# Nanobody variants against SecB

The target was preprotein translocase subunit SecB.

Target sequence: MNVIGFNFTKIEASRSQEFKPGFTITTDIEFTDVREHALDVLKDGQAMIVSFLYRINYKDKKKDIATVYFEGDITLSVSKEEAKDITKQWKKRKLPNSFKIPFFNLILKKCTPKALIIEEDIGIPNHLPLPKIGPGQAPQEDEE

Starting nanobody, numbered sequentially rather than by an antibody scheme: EVQLVESGGGLVQAGGSLRLSCVASGIRRVNGMRAWYRQPPGNERDWVATIFSDFTDYADSVKGRFTVSRDNAKNTLYLQMNSLEPEDTATYYCWDKFNGIWGQGTLVTVSS

In silico complex, binder last:
């Protein structure tokens, strides 16, 4: 399986004036469509498009107070056997974990930096902790 | 203060069940990447299960017996352990990837 394209198709963000301490954050990735793409230039495989959404939602109790939302398409070249397996599982609205993991990682790689920038632009707290330095402490970071 | 606290460990006979809990405090992302690890006595920490959004994955040794889940409203991660074997004896740890923190662990002992 080879990723041959990645395109955002929607970028949206909003915030409420009622942004208060005590909010929670969710990050969701969903696959919304899987389809074959007829590309005569692919000599040794089948082109496929996987559509996704990426949503960061900030909630105060039950109320949505900010959202960062992306939609996009991943274009991939797969074997005909892989294409049949993906298509069969997608009829049940599933994807094999062997494909979901690379797709999640790609979506996170492309979406996370853009989301962090947008959060700064609209003045909401980042959805991930950023490294910071304190007096007499070693820097703390998440590891990939 | 950011912390994870595990509970629900104990002594159980082989074939029994336990449900572990991991309560997160000070962590705003309630559905972030979290995992269960276990450390058998005298051994290294082994991965057990991961949850992120609606994605779950399991080590081969626990597939079909263990289920990871969470309650976002309580910021709590669960591990349902069924059909326990003596080889499941370990200290079980909760881990939050993005904060890079571990809980202090809860001991599970499975007797034959």

All structures and changes in binding described here were computed, not measured.

## 1. D57T

The replacement D57T was made in the binder's CDR2, where the aspartate only grazed target N97 and I101. The predicted outcome was a decline in binding, so the starting sequence remained the working design. The variant could not be placed reliably on the target, and the aspartate's faint contacts did not explain the loss.

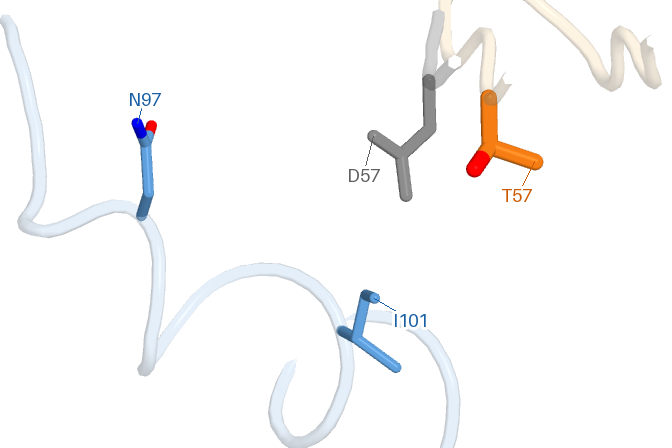
D57T beside target N97 and I101, with the old side chain in gray, the new one in orange and target residues in blue. Only one of the repeated predictions is pictured each time, with dashes for its possible hydrogen bonds; some don't hold up in repeat predictions, and the text doesn't count them.

## 2. R29N, N31H and F98P

This variant combined R29N and N31H in CDR1 with F98P in CDR3. Binder R29 had hydrogen-bonded to target T27 and lain against L128, N31 had bonded to target D28 and the T27 backbone, and F98 had contacted target L128 and D142. Against the working design, predicted binding was judged far worse. No dependable pose emerged, and the loss could not be assigned to any one replacement.

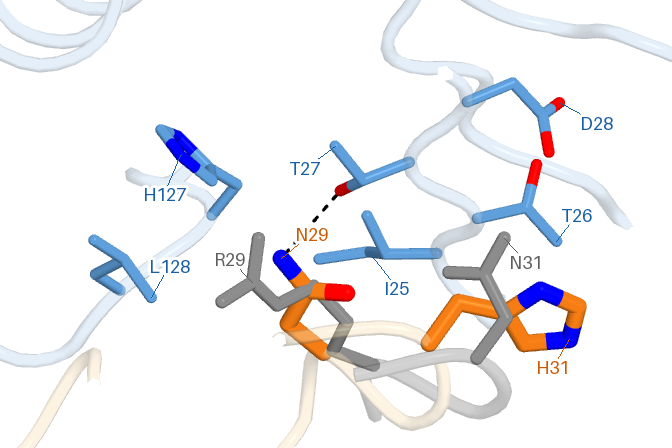
N31H and R29N with target I25, T26, T27, D28, H127 and L128.

## 3. R29L

R29L alone replaced the binder arginine that hydrogen-bonded to target T27 and rested against T27 and L128. The computed verdict was strongly detrimental. The model gave no trustworthy placement. Leucine is shorter than arginine and has no polar group, which suggested that this position needed reach, a hydrogen bond or both.

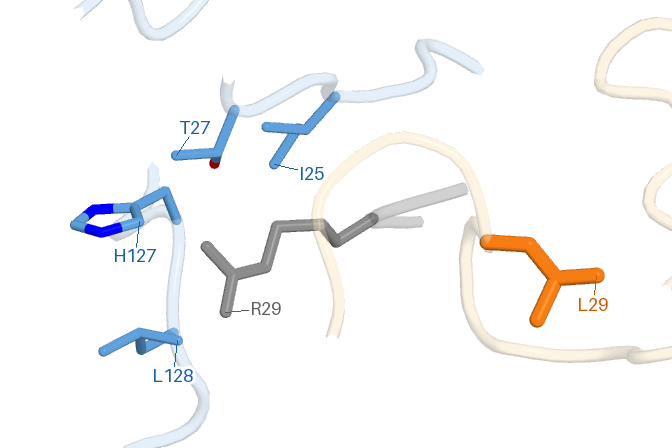
R29L laid onto the earlier design's pose, with target I25, T27, H127 and L128.

## 4. R28V, S53A and F55S

R28V, S53A and F55S were made together. Binder R28 had lain against target F23 and bonded to the backbone of F23 and I25, S53 had bonded to target D28, and F55 had covered target N97, I101 and F104. The variant was predicted to lose much of its affinity, and its pose was uncertain. Each replacement removed hydrogen-bonding groups or an aromatic ring, so any could have contributed.

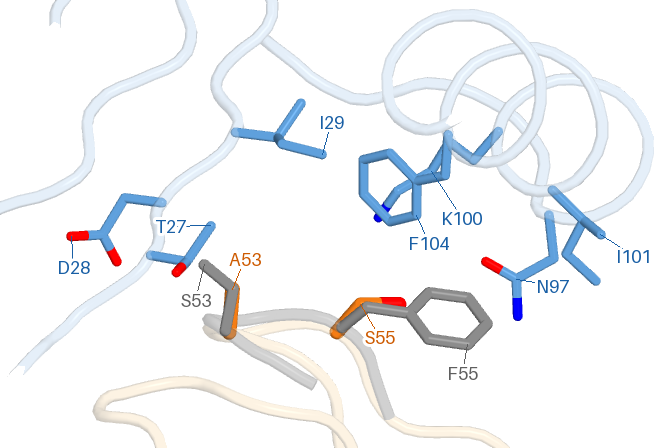
F55S and S53A laid onto the earlier design's pose, with target T27, D28, I29, N97, K100, I101 and F104.

## 5. K97P

K97P was introduced in CDR3, where the lysine had brushed the target's acidic tail at D142, E143 and E144. The result was a fall in modelled binding, and the working design stayed unchanged. No reliable complex was obtained. Because the lysine's contacts were so light, proline's restriction of the loop backbone was a plausible cause.

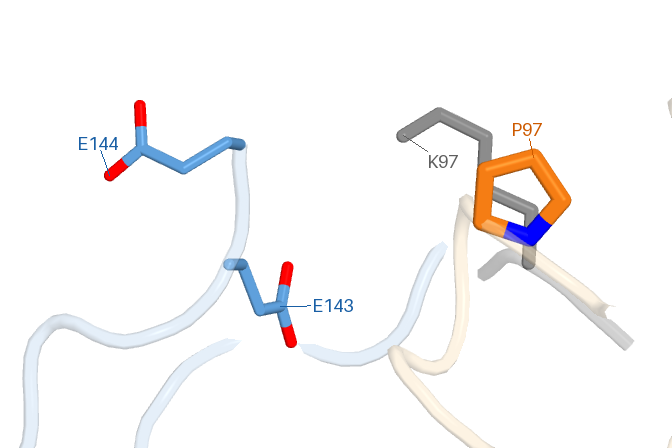
K97P near target E143 and E144.

## 6. R29Y

R29Y put tyrosine in place of the CDR1 arginine that touched target T27 and L128. Its predicted binding was judged better, and it became the working design.

Y29 kept a hydrogen bond to target T27 and lay against I25, T26 and T27 on the target's strand and H127 and L128 in a nearby loop. Elsewhere, binder N31 and S53 lost their bonds to target D28, while S53 gained one to the T27 backbone. Tyrosine probably suited the site because its ring bridged strand and loop while its hydroxyl preserved a polar contact.

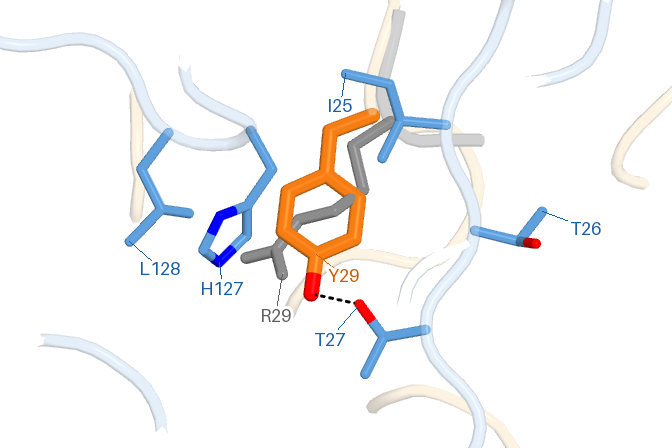
R29Y among target I25, T26, T27, H127 and L128.

## 7. F55N

F55N replaced the CDR2 phenylalanine that sat against the target's helical residues K100, I101 and F104. The verdict on predicted binding was severely detrimental. The variant had no well-defined pose. A small, polar amide was probably a poor substitute for a ring covering this largely hydrophobic surface.

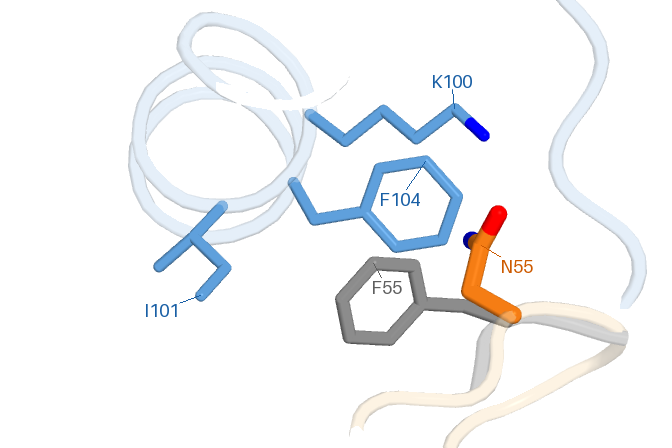
F55N laid onto the earlier design's pose, with target K100, I101 and F104.

## 8. V30I, F52H and D57E

V30I in CDR1 accompanied F52H and D57E in CDR2. Binder V30 had touched target T24 and paired backbones with I25, F52 had rested on target L108, and D57 had skimmed target I101. The variant lost a great deal of predicted affinity and could not be positioned with confidence. Putting a more polar histidine against leucine may have been costly, but that replacement was not tested alone.

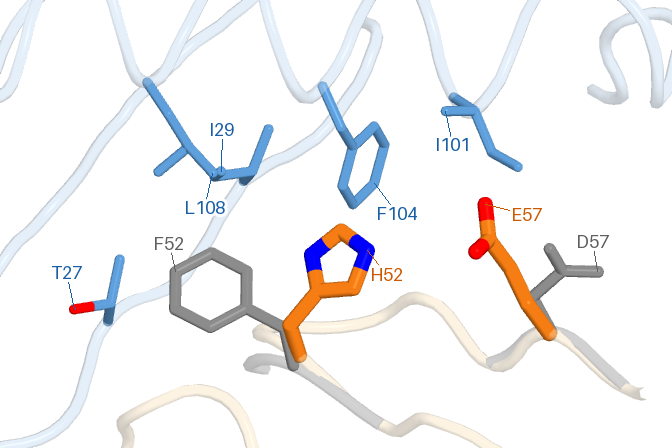
F52H and D57E laid onto the earlier design's pose, with target T27, I29, I101, F104 and L108.

## 9. F98V

F98V shortened the CDR3 side chain that leaned on target L128. The outcome was essentially no change in predicted binding, and the working design kept F98. V98 touched target L128 and P129, and binder F52 gained contact with target F104. A smaller hydrophobic residue apparently served about as well as the ring here.

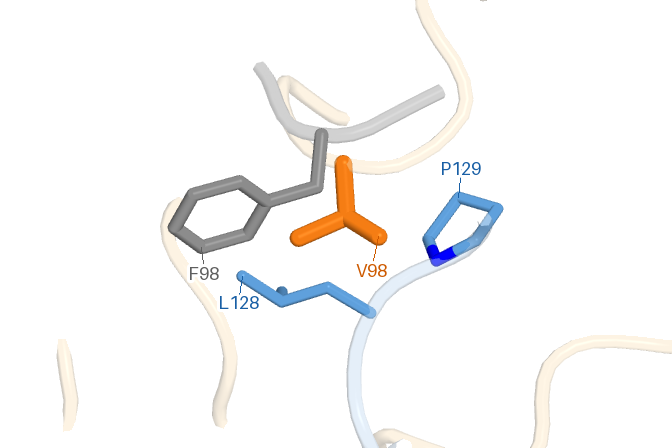
F98V beside target L128 and P129.

## 10. D54S

D54S replaced a CDR2 aspartate that had no consistent contact with the target. Compared with the working design, its modelled binding was judged better, and it was carried forward alongside R29Y.

S54 hydrogen-bonded to the backbone of target I29, and neighboring binder S53 gained a bond to that backbone too. A small, neutral hydroxyl probably fitted against the strand more easily than a carboxylate. Removing a negative charge near target D28 may also have helped.

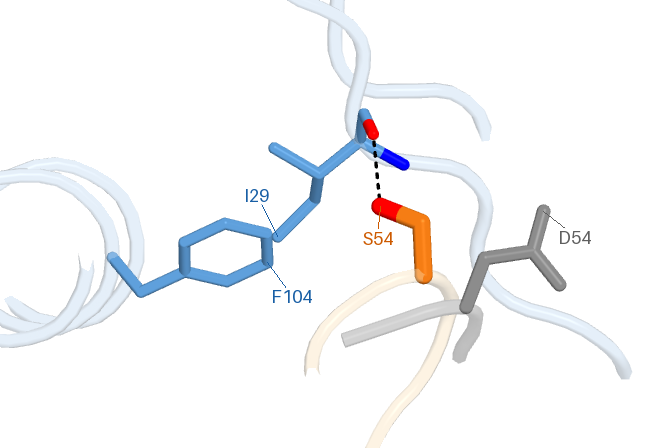
D54S with target I29 and F104.

## 11. T56I, K97E and G100K

T56I in CDR2 was combined with K97E and G100K in CDR3. None of the old residues had held a persistent contact with the target in the working design. The computed verdict was beneficial, and all three replacements were adopted.

The backbone of binder I56 formed a hydrogen bond to target K100, whereas the binder's own E97 and K100 made no lasting contact. Isoleucine may have settled CDR2 in a favorable shape, but the bond did not involve its side chain, and no replacement could be credited individually.

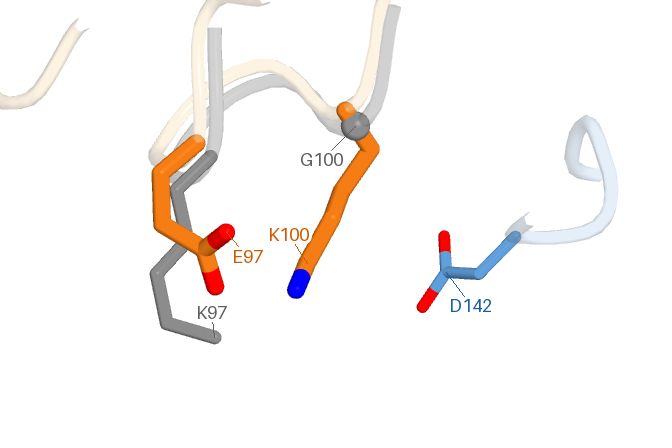
G100K and K97E with target D142.

## 12. Y29R, S54T and I101L

Y29R restored the original arginine, together with S54T and I101L. Binder Y29 had spanned target I25 to T27, H127 and L128, S54 had bonded to the target I29 backbone, and binder I101 had made no regular contact. The variant's predicted affinity dropped sharply.

R29 touched target I25 and L128 and bonded to the H127 backbone, but lacked tyrosine's contacts with T26 and T27. T54 retained the bond to target I29. Binder N31 regained its bond to target D28, F52 shifted from target I29 to T27, and S53 and I56 lost their bonds to target T27 and K100, respectively. The result fitted the earlier preference for tyrosine, although the other replacements may have contributed.

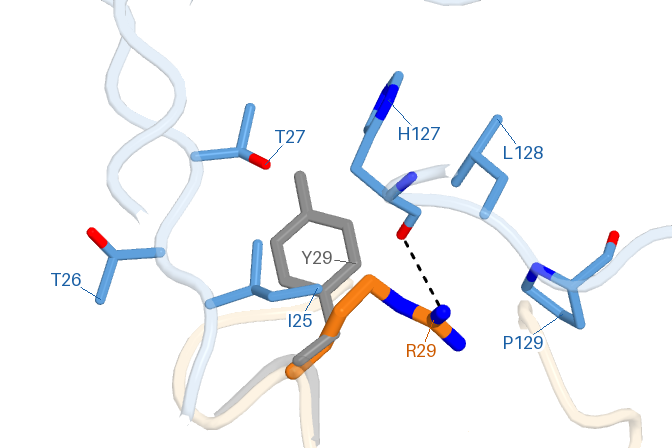
Y29R among target I25, T26, T27, H127, L128 and P129.

## 13. Y29F, D57E and F98M

The binder received Y29F, D57E and F98M. Y29 had hydrogen-bonded to target T27 while bridging strand and loop, D57 had lightly touched target I101, and F98 had met target L128. The outcome was a large decline in expected binding.

F29 still lay against target I25 to T27 and L128, but lost the T27 hydrogen bond and the H127 contact. E57 had no stable partner, and M98 touched target L128 and P129, as valine had. The missing tyrosine hydroxyl was a plausible cause, though not an isolated one, and binder position 57 had already proved sensitive.

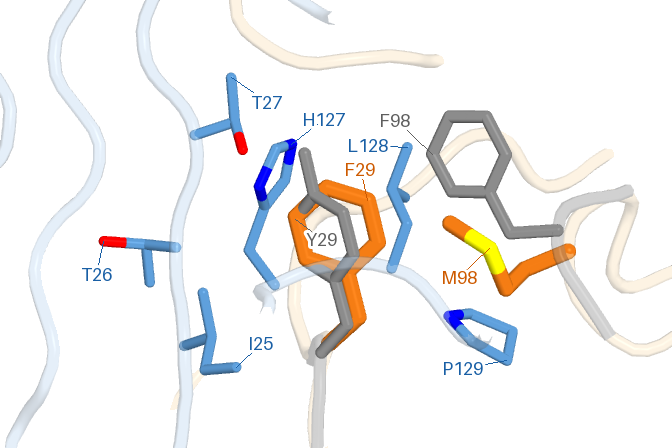
Y29F and F98M with target I25, T26, T27, H127, L128 and P129.

## 14. R28Y, S53G and I101V

This variant carried R28Y, S53G and I101V. Binder R28 had engaged target F23 and the I25 backbone, S53 had bonded to the backbone of target T27 and I29, and binder I101 had lacked a steady partner. Its computed binding was judged far worse than the working design's, and no convincing pose was found. Losing the arginine or serine side-chain bonds may have loosened the hold on the strand, but the effects could not be separated.

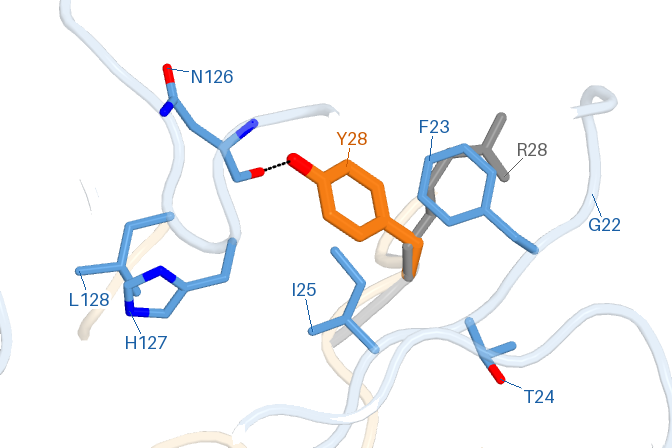
R28Y with target G22, F23, T24, I25, N126, H127 and L128.

## 15. Y29P, N31D and S53N

Y29P, N31D and S53N each replaced a binder residue that hydrogen-bonded to target T27, through either its side chain or its backbone. The predicted verdict was heavily detrimental, and the binding geometry was left unresolved. Proline removed the bridging ring, aspartate brought negative charge near target D28, and asparagine was bulkier than serine. Any of these could have disturbed the fit along the strand.

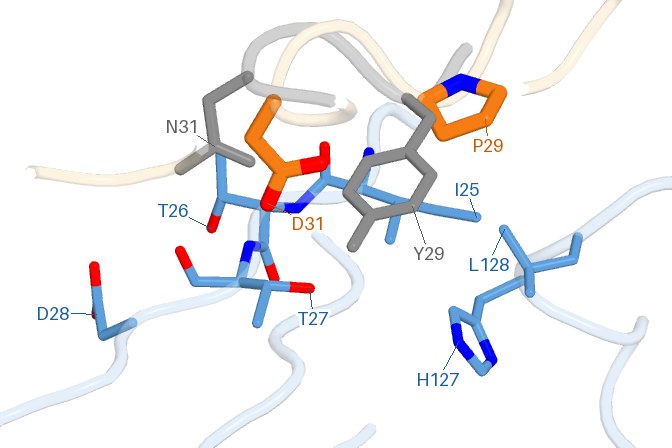
Y29P and N31D laid onto the earlier design's pose, with target I25, T26, T27, D28, H127 and L128.

## 16. F55L

F55L put leucine in place of the binder ring lying on target K100, I101 and F104. The variant lost predicted affinity and was not kept.

L55 still touched target I101 and F104 but no longer reached K100, and binder I56 lost its backbone bond to that lysine. New contacts from binder F52 to target T27 and F104, and from D57 to target I101, did not compensate. Hydrophobic character alone seemed insufficient, with the broader ring probably covering the helix better.

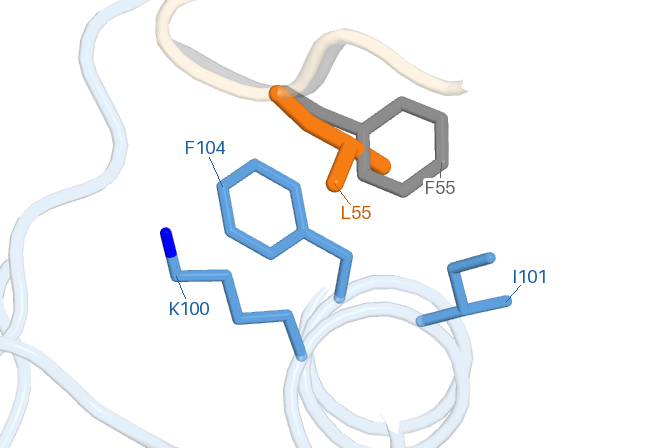
F55L beside target K100, I101 and F104.

## The final design and what SecB wants from a binder

The best design was variant 11, carrying R29Y, D54S, T56I, K97E and G100K. Its predicted binding was far better than that of the start, and its interface was modelled with confidence.

Final sequence: EVQLVESGGGLVQAGGSLRLSCVASGIRYVNGMRAWYRQPPGNERDWVATIFSSFIDYADSVKGRFTVSRDNAKNTLYLQMNSLEPEDTATYYCWDEFNKIWGQGTLVTVSS

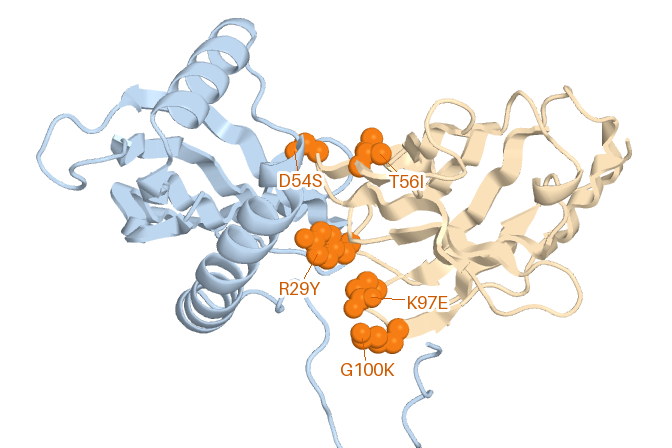
The whole final complex, with the target in pale blue, the binder in pale orange and side chains that differ from the start as orange spheres.

The predictions favored a binder that followed the target from F23 to I29, largely through hydrogen bonds to its backbone. In CDR1, R28 and V30 paired backbones with target I25, R28 also held target F23, and N31 bonded to target T27. Binder position 29 did best with tyrosine, which joined broad ring contact across strand and loop to a hydrogen bond. In CDR2, the small hydroxyl residues S53 and S54 continued the bonding along target T27 and I29.

On the target's helical surface, the predictions favored aromatic bulk. Binder F55 covered target K100, I101 and F104, and F52 met target I29 and L108, although F52 was never varied alone. The backbone of binder I56 added a bond to target K100. At target L128, binder position 98 accepted either phenylalanine or valine.

Single replacements argued against leucine at binder position 29, smaller or polar residues at 55, threonine at 57 and proline at 97. The last two showed that even lightly contacting positions could affect predicted binding. Variants altering binder R28, V30, N31, F52 or S53 all fared much worse, but always carried several replacements, so the case for preserving each of these residues was less direct.